Scientist: The target is a DUF2460 domain-containing protein, with this sequence: MFSTDIATSFSGHEQRNTNWQSARCRYDIGSGIKTETQWQQLIAFFRARHGRAIGFRYKDFSDYQAINQIIGQGDGEKTSFQLVKQYVSGDYIYIRIINKPVNNNFCKIYIDSLLQEEGINIDFTTGMVNFDRPLRNGEEITADFEFDVPVRFDTDQLDLSMDSFAVASWGNIPLIEIRL

The starting minibinder is: SKSEIEKKVEAAMKKMKSLSREDREKYVKESREKAKKYDGGVYEPLFIPVEDEDGDPTLYMLYIPIKKDKKN

Modelled complex:
């Protein structure tokens, strides 16, 4: 409760902020594999992505929407804005970059709360929103959108034996969020 | 392995692959709502990868009735 405790607390805060900015979601899909047919499909999927090498989309219905999300402000020059989702808890703010928005009717872009129907191009593989004109200084962009999590397998080994199906725990098919 | 479970899983996979992305996501979302509403272990998660021609493949968690199927 001494000078060491104070320094540790300050350093811990900085480390937590850095970790939150680099934090990655992790998922385990083993509980969702019930049959050998699914298992064979998973093997094919895994091999087609060369194990850990090629990412894909995961739909996480526990966190898949952003509503009235501020994604930027105009400065008189900017035409491109990255889709993000902001998470706030107390004094901590985490800004998550969203690279895999879903192209559906939920996706709406607003400038100063006015729906924009023209002059917009959204790259659904990067999450970049491009306008045909620079946004004026102080124009605020908000968005409603749904998104997927870009993930990869977090294993190099294809270990989906029938013995694994006979054991109580199937929690050994890990996915991890990737940064694009 | 159980034949009834295998038939239900195969049917779910075929349906998922036949739907448009919009209808697929609606189906999965509705399955999640049914799983919450009809508690008692009737619905279990099922992970299904879907490979689309126009985009990255997407992995879904679909809830299907694998045990006793009773609705209110």
């Amino acid at each position: 409760m001494f000078s060491t405790d104070i320094a540790t607390s300050f350093s811990g805060h900085e480390q937590r902020n850095t970790n939150w900015q680099s934090a990655r979601c992790r998922y385990d899909i083993g509980s969702g594999i019930k049959t050998e047919t699914q298992w064979q499909q998973l093997i094919a999927f895994f091999r087609a992505r060369h194990g850990r090498a090629i990412g894909f989309r995961y739909k996480d219905f526990s966190d898949y929407q952003a509503i009235n999300q501020i994604i930027g402000q105009g400065d008189g020059e900017k035409t491109s804005f990255q889709l993000v989702k902001q998470y706030v808890s107390g004094d901590y703010i985490y800004i998550r970059i969203i690279n895999k928005p879903v192209n559906n009717n939920f996706c709406k872009i607003y400038i100063d709360s006015l729906l924009q129907e023209e002059g917009i191009n959204i790259d659904f593989t990067t999450g970049m929103v491009n306008f045909d004109r620079p946004l004026r200084n102080g124009e605020e962009i908000t968005a409603d959108f749904e998104f997927d999590v870009p993930v990869r397998f977090d294993t190099d080994q294809l270990d989906l034996s029938m013995d694994s199906f006979a054991v109580a725990s199937w929690g050994n098919i890990p996915l991890i969020e990737i940064r694009l | 392995s159980k034949s009834e479970i295998e038939k239900k899983v195969e049917a779910a996979m075929k349906k998922m692959k036949s739907l448009s992305r919009e209808d697929r996501e609606k189906y999965v979302k509705e399955s999640r709502e049914k799983a919450k509403k009809y508690d008692g272990g009737v619905y279990e998660p099922l992970f299904i990868p879907v490979e689309d021609e126009d985009g990255d493949p997407t992995l879904y968690m679909l809830y299907i009735p694998i045990k006793k199927d009773k609705k209110n």

All structures and binding effects here are computed rather than measured.

In what direction, if any, would P49I/P57T move binding? Binder Pro49, in the first strand, touches target Gln41 and Phe45. Pro57, in the second, touches Phe45 and pairs backbones with target Arg57.

Colleague: Upward, by prediction, so this becomes the working design. Both new residues touch Phe45, and Thr57 keeps the pairing while adding a hydrogen bond to target Arg49. Replacing prolines may also suit the strands, though neither mutation is tested alone.

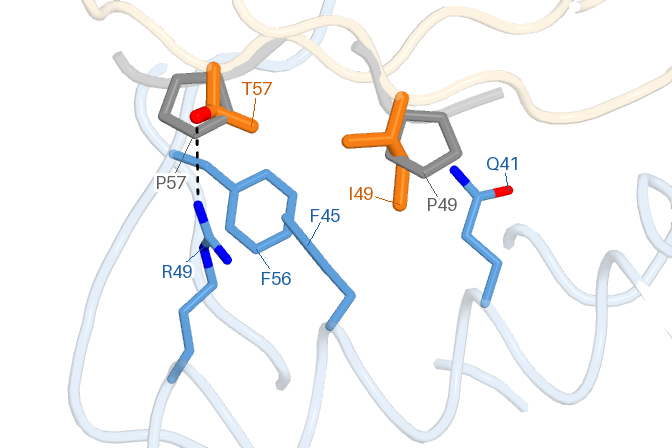
P49I/P57T near target Phe45 and Arg49, with old side chains gray, new ones orange and target residues blue. Here and below, any dashes link polar atoms that lie close in one sampled model; only those that persist from model to model count as bonds in the text.

Scientist: Is binding lost with E44Y/F47Y/Y60L? In the binder's strands, Glu44 forms a salt bridge with target Lys34, Phe47 contacts Gly32, Ile33, Gln38 and Leu42, and Tyr60 lies against Lys59.

Colleague: Yes, predicted binding declines sharply. No reliable bound arrangement emerges, so the cause can't be pinned down.

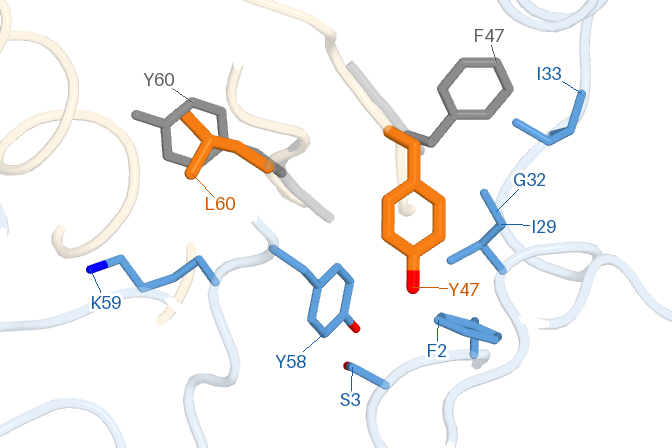
F47Y/Y60L with target Gly32, Ile33 and Lys59.

Scientist: Help me understand how R21P affects recognition. Arg21, in the binder's second helix, rests on target Val102.

Colleague: Predicted recognition suffers. Pro21 makes no lasting contact, and binder Asp56 stops packing against target Arg57. Proline lacks a backbone NH, so it may also disturb the helix.

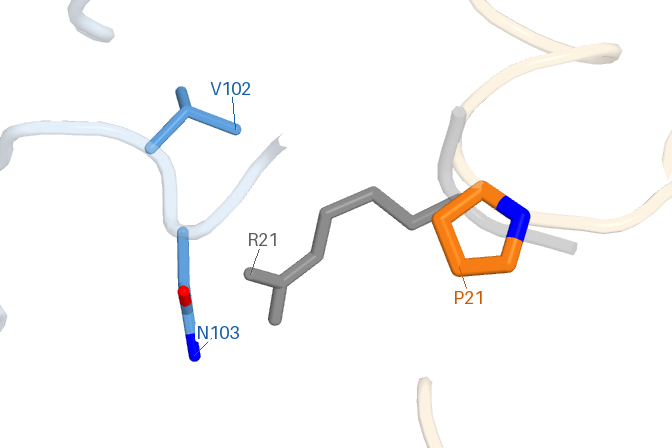
R21P near target Val102 and Asn103.

Scientist: Give me a call on T58V: keep, cut, or indifferent? Thr58, in the binder's second strand, leans on target Arg57.

Colleague: Keep; modelled binding improves, and the working design takes it. Val58 holds that contact, and binder Arg21 gains a salt bridge to target Asp148, though it also nears the positive Lys59. Swapping a hydroxyl for a methyl probably suits the hydrocarbon stem of Arg57.

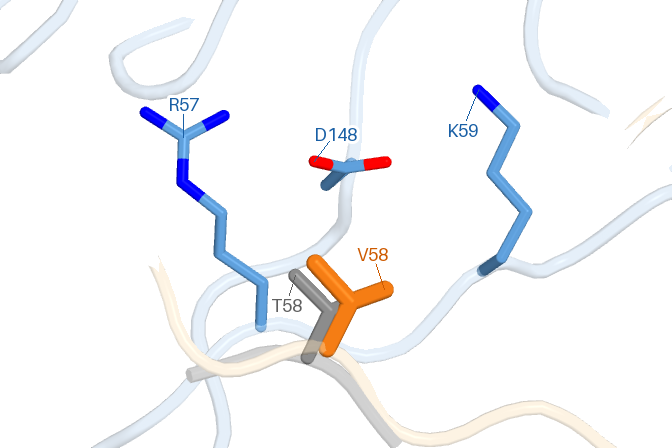
T58V with target Arg57, Lys59 and Asp148.

Scientist: Which way would R32K/Y60D move binding? Arg32, in the binder's second helix, touches target Phe61, and Tyr60 touches target Lys59.

Colleague: Steeply downward, in the prediction, leaving no trustworthy pose. Aspartate might seem a natural partner for lysine, but it gives up the ring's broad packing surface. That could be the problem, although R32K may contribute.

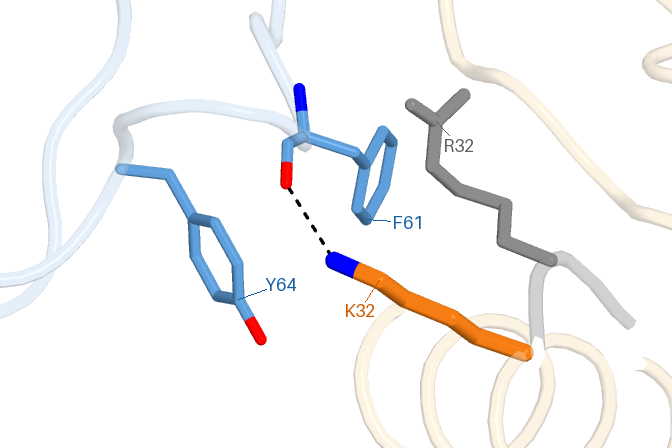
R32K near target Phe61 and Tyr64.

Scientist: Is binding lost with M13F? Met13, in the binder's first helix, only grazes target Gln41.

Colleague: No, it's predicted to be preserved, and the working design stays as it is. Phe13 finds no consistent partner, suggesting this position is peripheral.

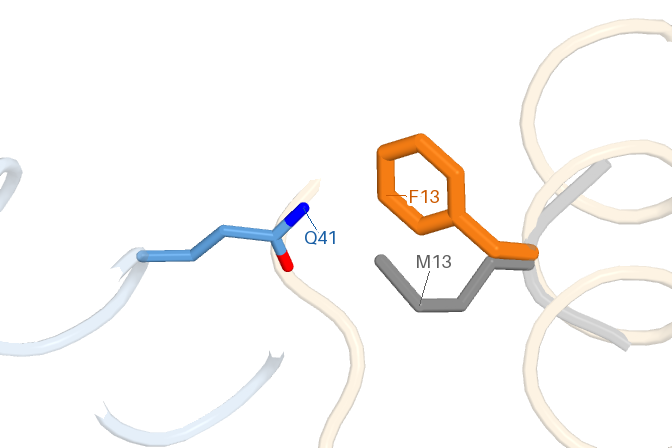
M13F near target Gln41.

Scientist: What does E25I do to recognition? Glu25, in the binder's second helix, touches target Phe61 and forms a salt bridge with Lys59, but sits near the acidic Glu146 and Asp148.

Colleague: Computed recognition looks essentially the same, so Glu25 stays. Ile25 retains only the Phe61 contact. Losing attraction and repulsion together may roughly cancel out.

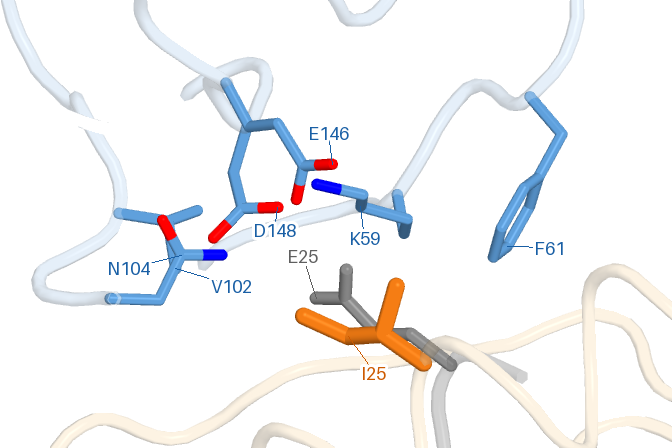
E25I with target Lys59, Phe61, Glu146 and Asp148.

Scientist: Keep, cut, or indifferent on P45L? Pro45, in the binder's first strand, sits against target Ser31.

Colleague: Cut; predicted binding worsens greatly. Leu45 merely brushes target Ser31, Gly32 and Lys34, while binder Phe47 loses its packing with Ile33 and Gln38. This proline probably holds the backbone in a shape that fits the target's surface.

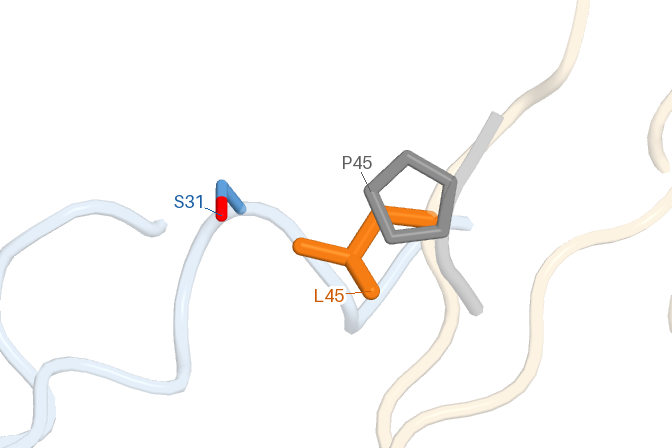
P45L near target Ser31, with the old binder laid onto the new pose.

Scientist: Where would E25A/F47Y/V58I move binding? Binder Glu25 meets target Lys59 and Phe61, Phe47 lies between Gly32 and Leu42, and Val58 touches Arg57.

Colleague: Downward, by prediction. Ala25 hardly reaches Phe61, Tyr47 shifts toward target Ile29 and Tyr58, and Ile58 still touches Arg57. Binder Arg21 loses its bridge to Asp148. The lost salt bridges may matter, but no single mutation can be blamed.

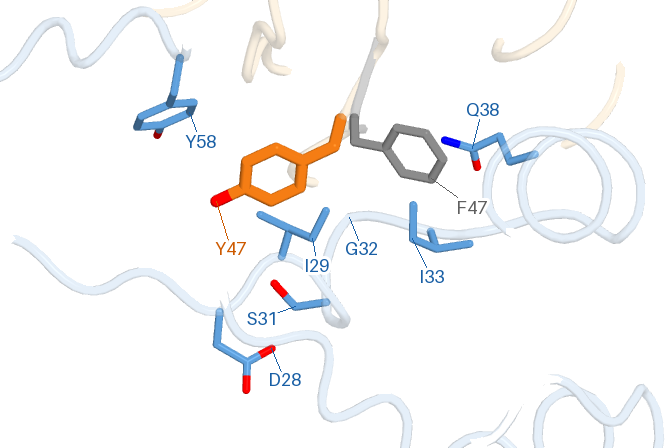
F47Y with target Ile29, Gly32 and Tyr58.

Scientist: Is binding lost with F47L/I66P? Binder Phe47 packs around target Gly32, Ile33 and Leu42, and Ile66, in a loop, touches target Lys34.

Colleague: No, modelled binding holds level, and neither is adopted. Leu47 contacts Ile29, Gly32 and Ile33 and preserves the backbone hydrogen bonds to Gly32 and Gln38, while Pro66 has no stable contact. An aromatic ring seems unnecessary at 47.

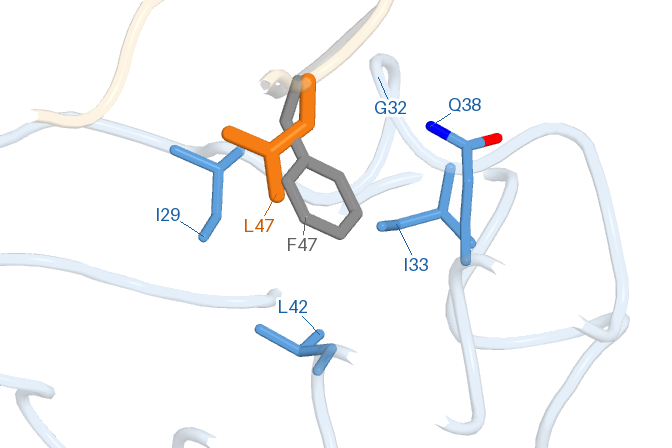
F47L with target Ile29, Gly32, Ile33 and Gln38.

Scientist: How does E6N/F47I/L59M affect recognition? Glu6, in the binder's first helix, touches target Thr35, and Phe47 occupies that same patch. Leu59, in the second strand, contacts target Ile29, Phe56 and Tyr58 and pairs backbones with Arg57 and Lys59.

Colleague: Predicted recognition improves, and all three enter the working design. Asn6 barely reaches Thr35, and Met59 keeps leucine's partners. Ile47 packs against Ile29, Gly32, Ile33 and Leu42 with its backbone bonds intact. A strand-favoring isoleucine and a flexible methionine may fit this hydrophobic patch better, but the credit can't be divided.

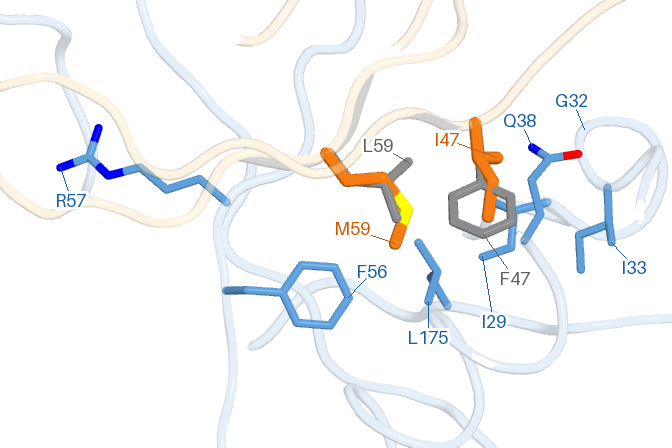
F47I/L59M with target Ile29, Gly32, Ile33 and Phe56.

Scientist: Your call on R21K/I47F/V58S? Binder Arg21 contacts target Val102 and Asp148, Ile47 sits in the hydrophobic patch, and Val58 rests on Arg57.

Colleague: Cut; computed binding is much worse. Lys21 keeps both partners and Phe47 resumes its earlier contacts, but Ser58 scarcely touches Arg57. I suspect the small, polar serine, although undoing F47I could also cost something.

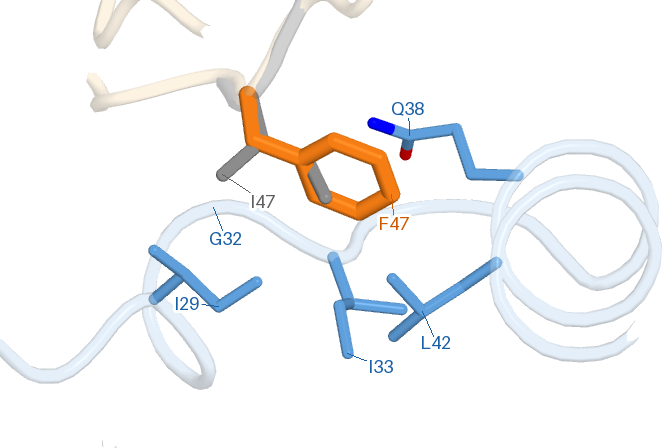
I47F with target Ile29, Gly32, Ile33 and Leu42.

Scientist: In what direction would K29S move binding? Lys29, in the binder's second helix, touches target Phe61 and Tyr64 and hydrogen-bonds to the latter.

Colleague: No direction; the prediction stays put, and Lys29 remains. Ser29 keeps only Phe61, which binder Tyr60 now also touches. The Tyr64 contact appears dispensable.

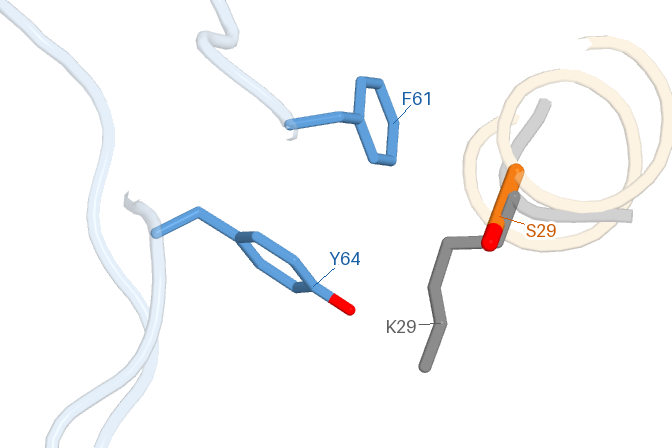
K29S with target Phe61 and Tyr64.

Scientist: Is binding lost with E10D/I49K/V58A? Glu10, in the binder's first helix, has no regular partner, Ile49 touches target Phe45, and Val58 touches Arg57.

Colleague: Yes, predicted binding falls steeply. Asp10 also has no partner, Lys49 still meets Phe45, and Ala58 barely reaches Arg57. Shrinking residue 58 again accompanies a large loss, though placing a charge against Phe45 may hurt too.

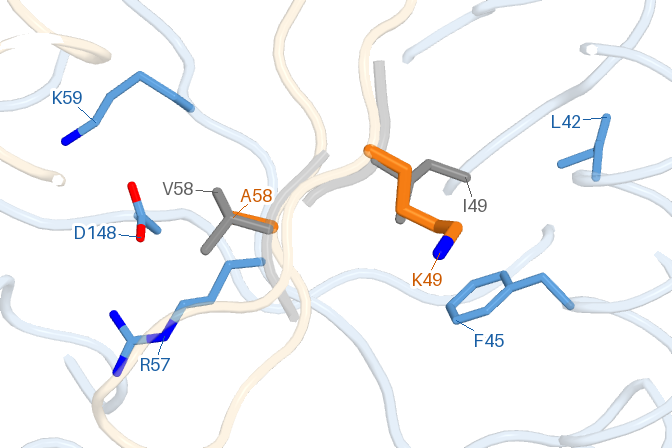
I49K/V58A with target Phe45 and Arg57.

Scientist: Help me understand K2Y/E44D/Y60G and recognition. Lys2, at the start of the binder's first helix, has no persistent contact. Glu44 bridges to target Lys34, and Tyr60 lies on Lys59.

Colleague: Predicted recognition suffers badly, with no dependable pose to inspect. Every trial replacing Tyr60 ends this way, which suggests it matters, but each includes other mutations, twice at Glu44.

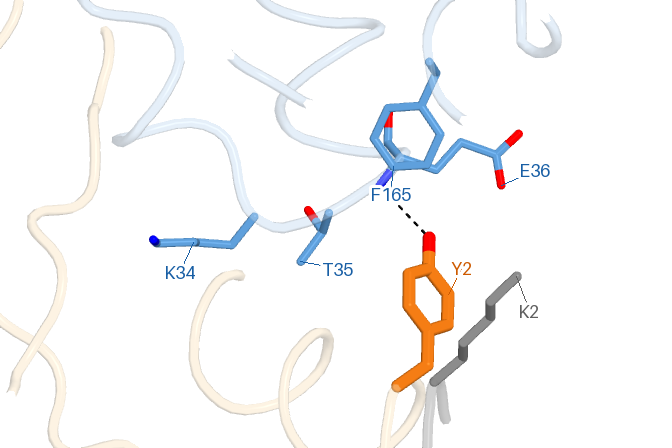
K2Y with target Lys34, Thr35 and Glu36.

Scientist: Which design comes out best overall?

Colleague: The one carrying E6N/F47I/P49I/P57T/T58V/L59M, predicted to bind far better than the start, with a confidently modelled interface: SKSEINKKVEAAMKKMKSLSREDREKYVKESREKAKKYDGGVYEPLIIIVEDEDGDTVMYMLYIPIKKDKKN

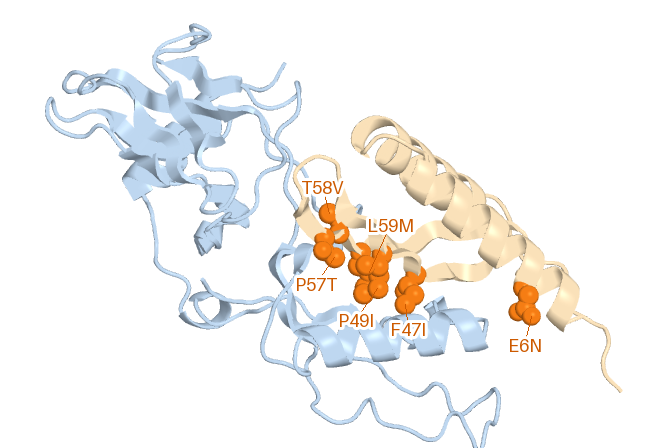
The final complex, with the target pale blue, the binder pale orange and side chains that differ from the start as orange spheres.

Scientist: So what does this target want from a binder?

Colleague: The predictions favor two strands anchored by backbone hydrogen bonds: binder 47 to target Gly32 and Gln38, and binder 57 and 59 to target Arg57 and Lys59. Around these they favor hydrophobic side chains, with Ile47 and Met59 against the target's Ile29 patch, Ile49 on Phe45 and Val58 along Arg57. Binder Thr57 adds a polar link to target Arg49.

They also favor keeping binder Pro45 against target Ser31 and, less certainly, Tyr60 on Lys59 and Glu44 beside Lys34. The binder's second helix covers target Phe61, with Arg21 reaching Asp148, while positions 13, 25 and 29 tolerate some change. Avoid proline at 21, leucine at 45 and, probably, small side chains at 58 or the loss of the ring at 60.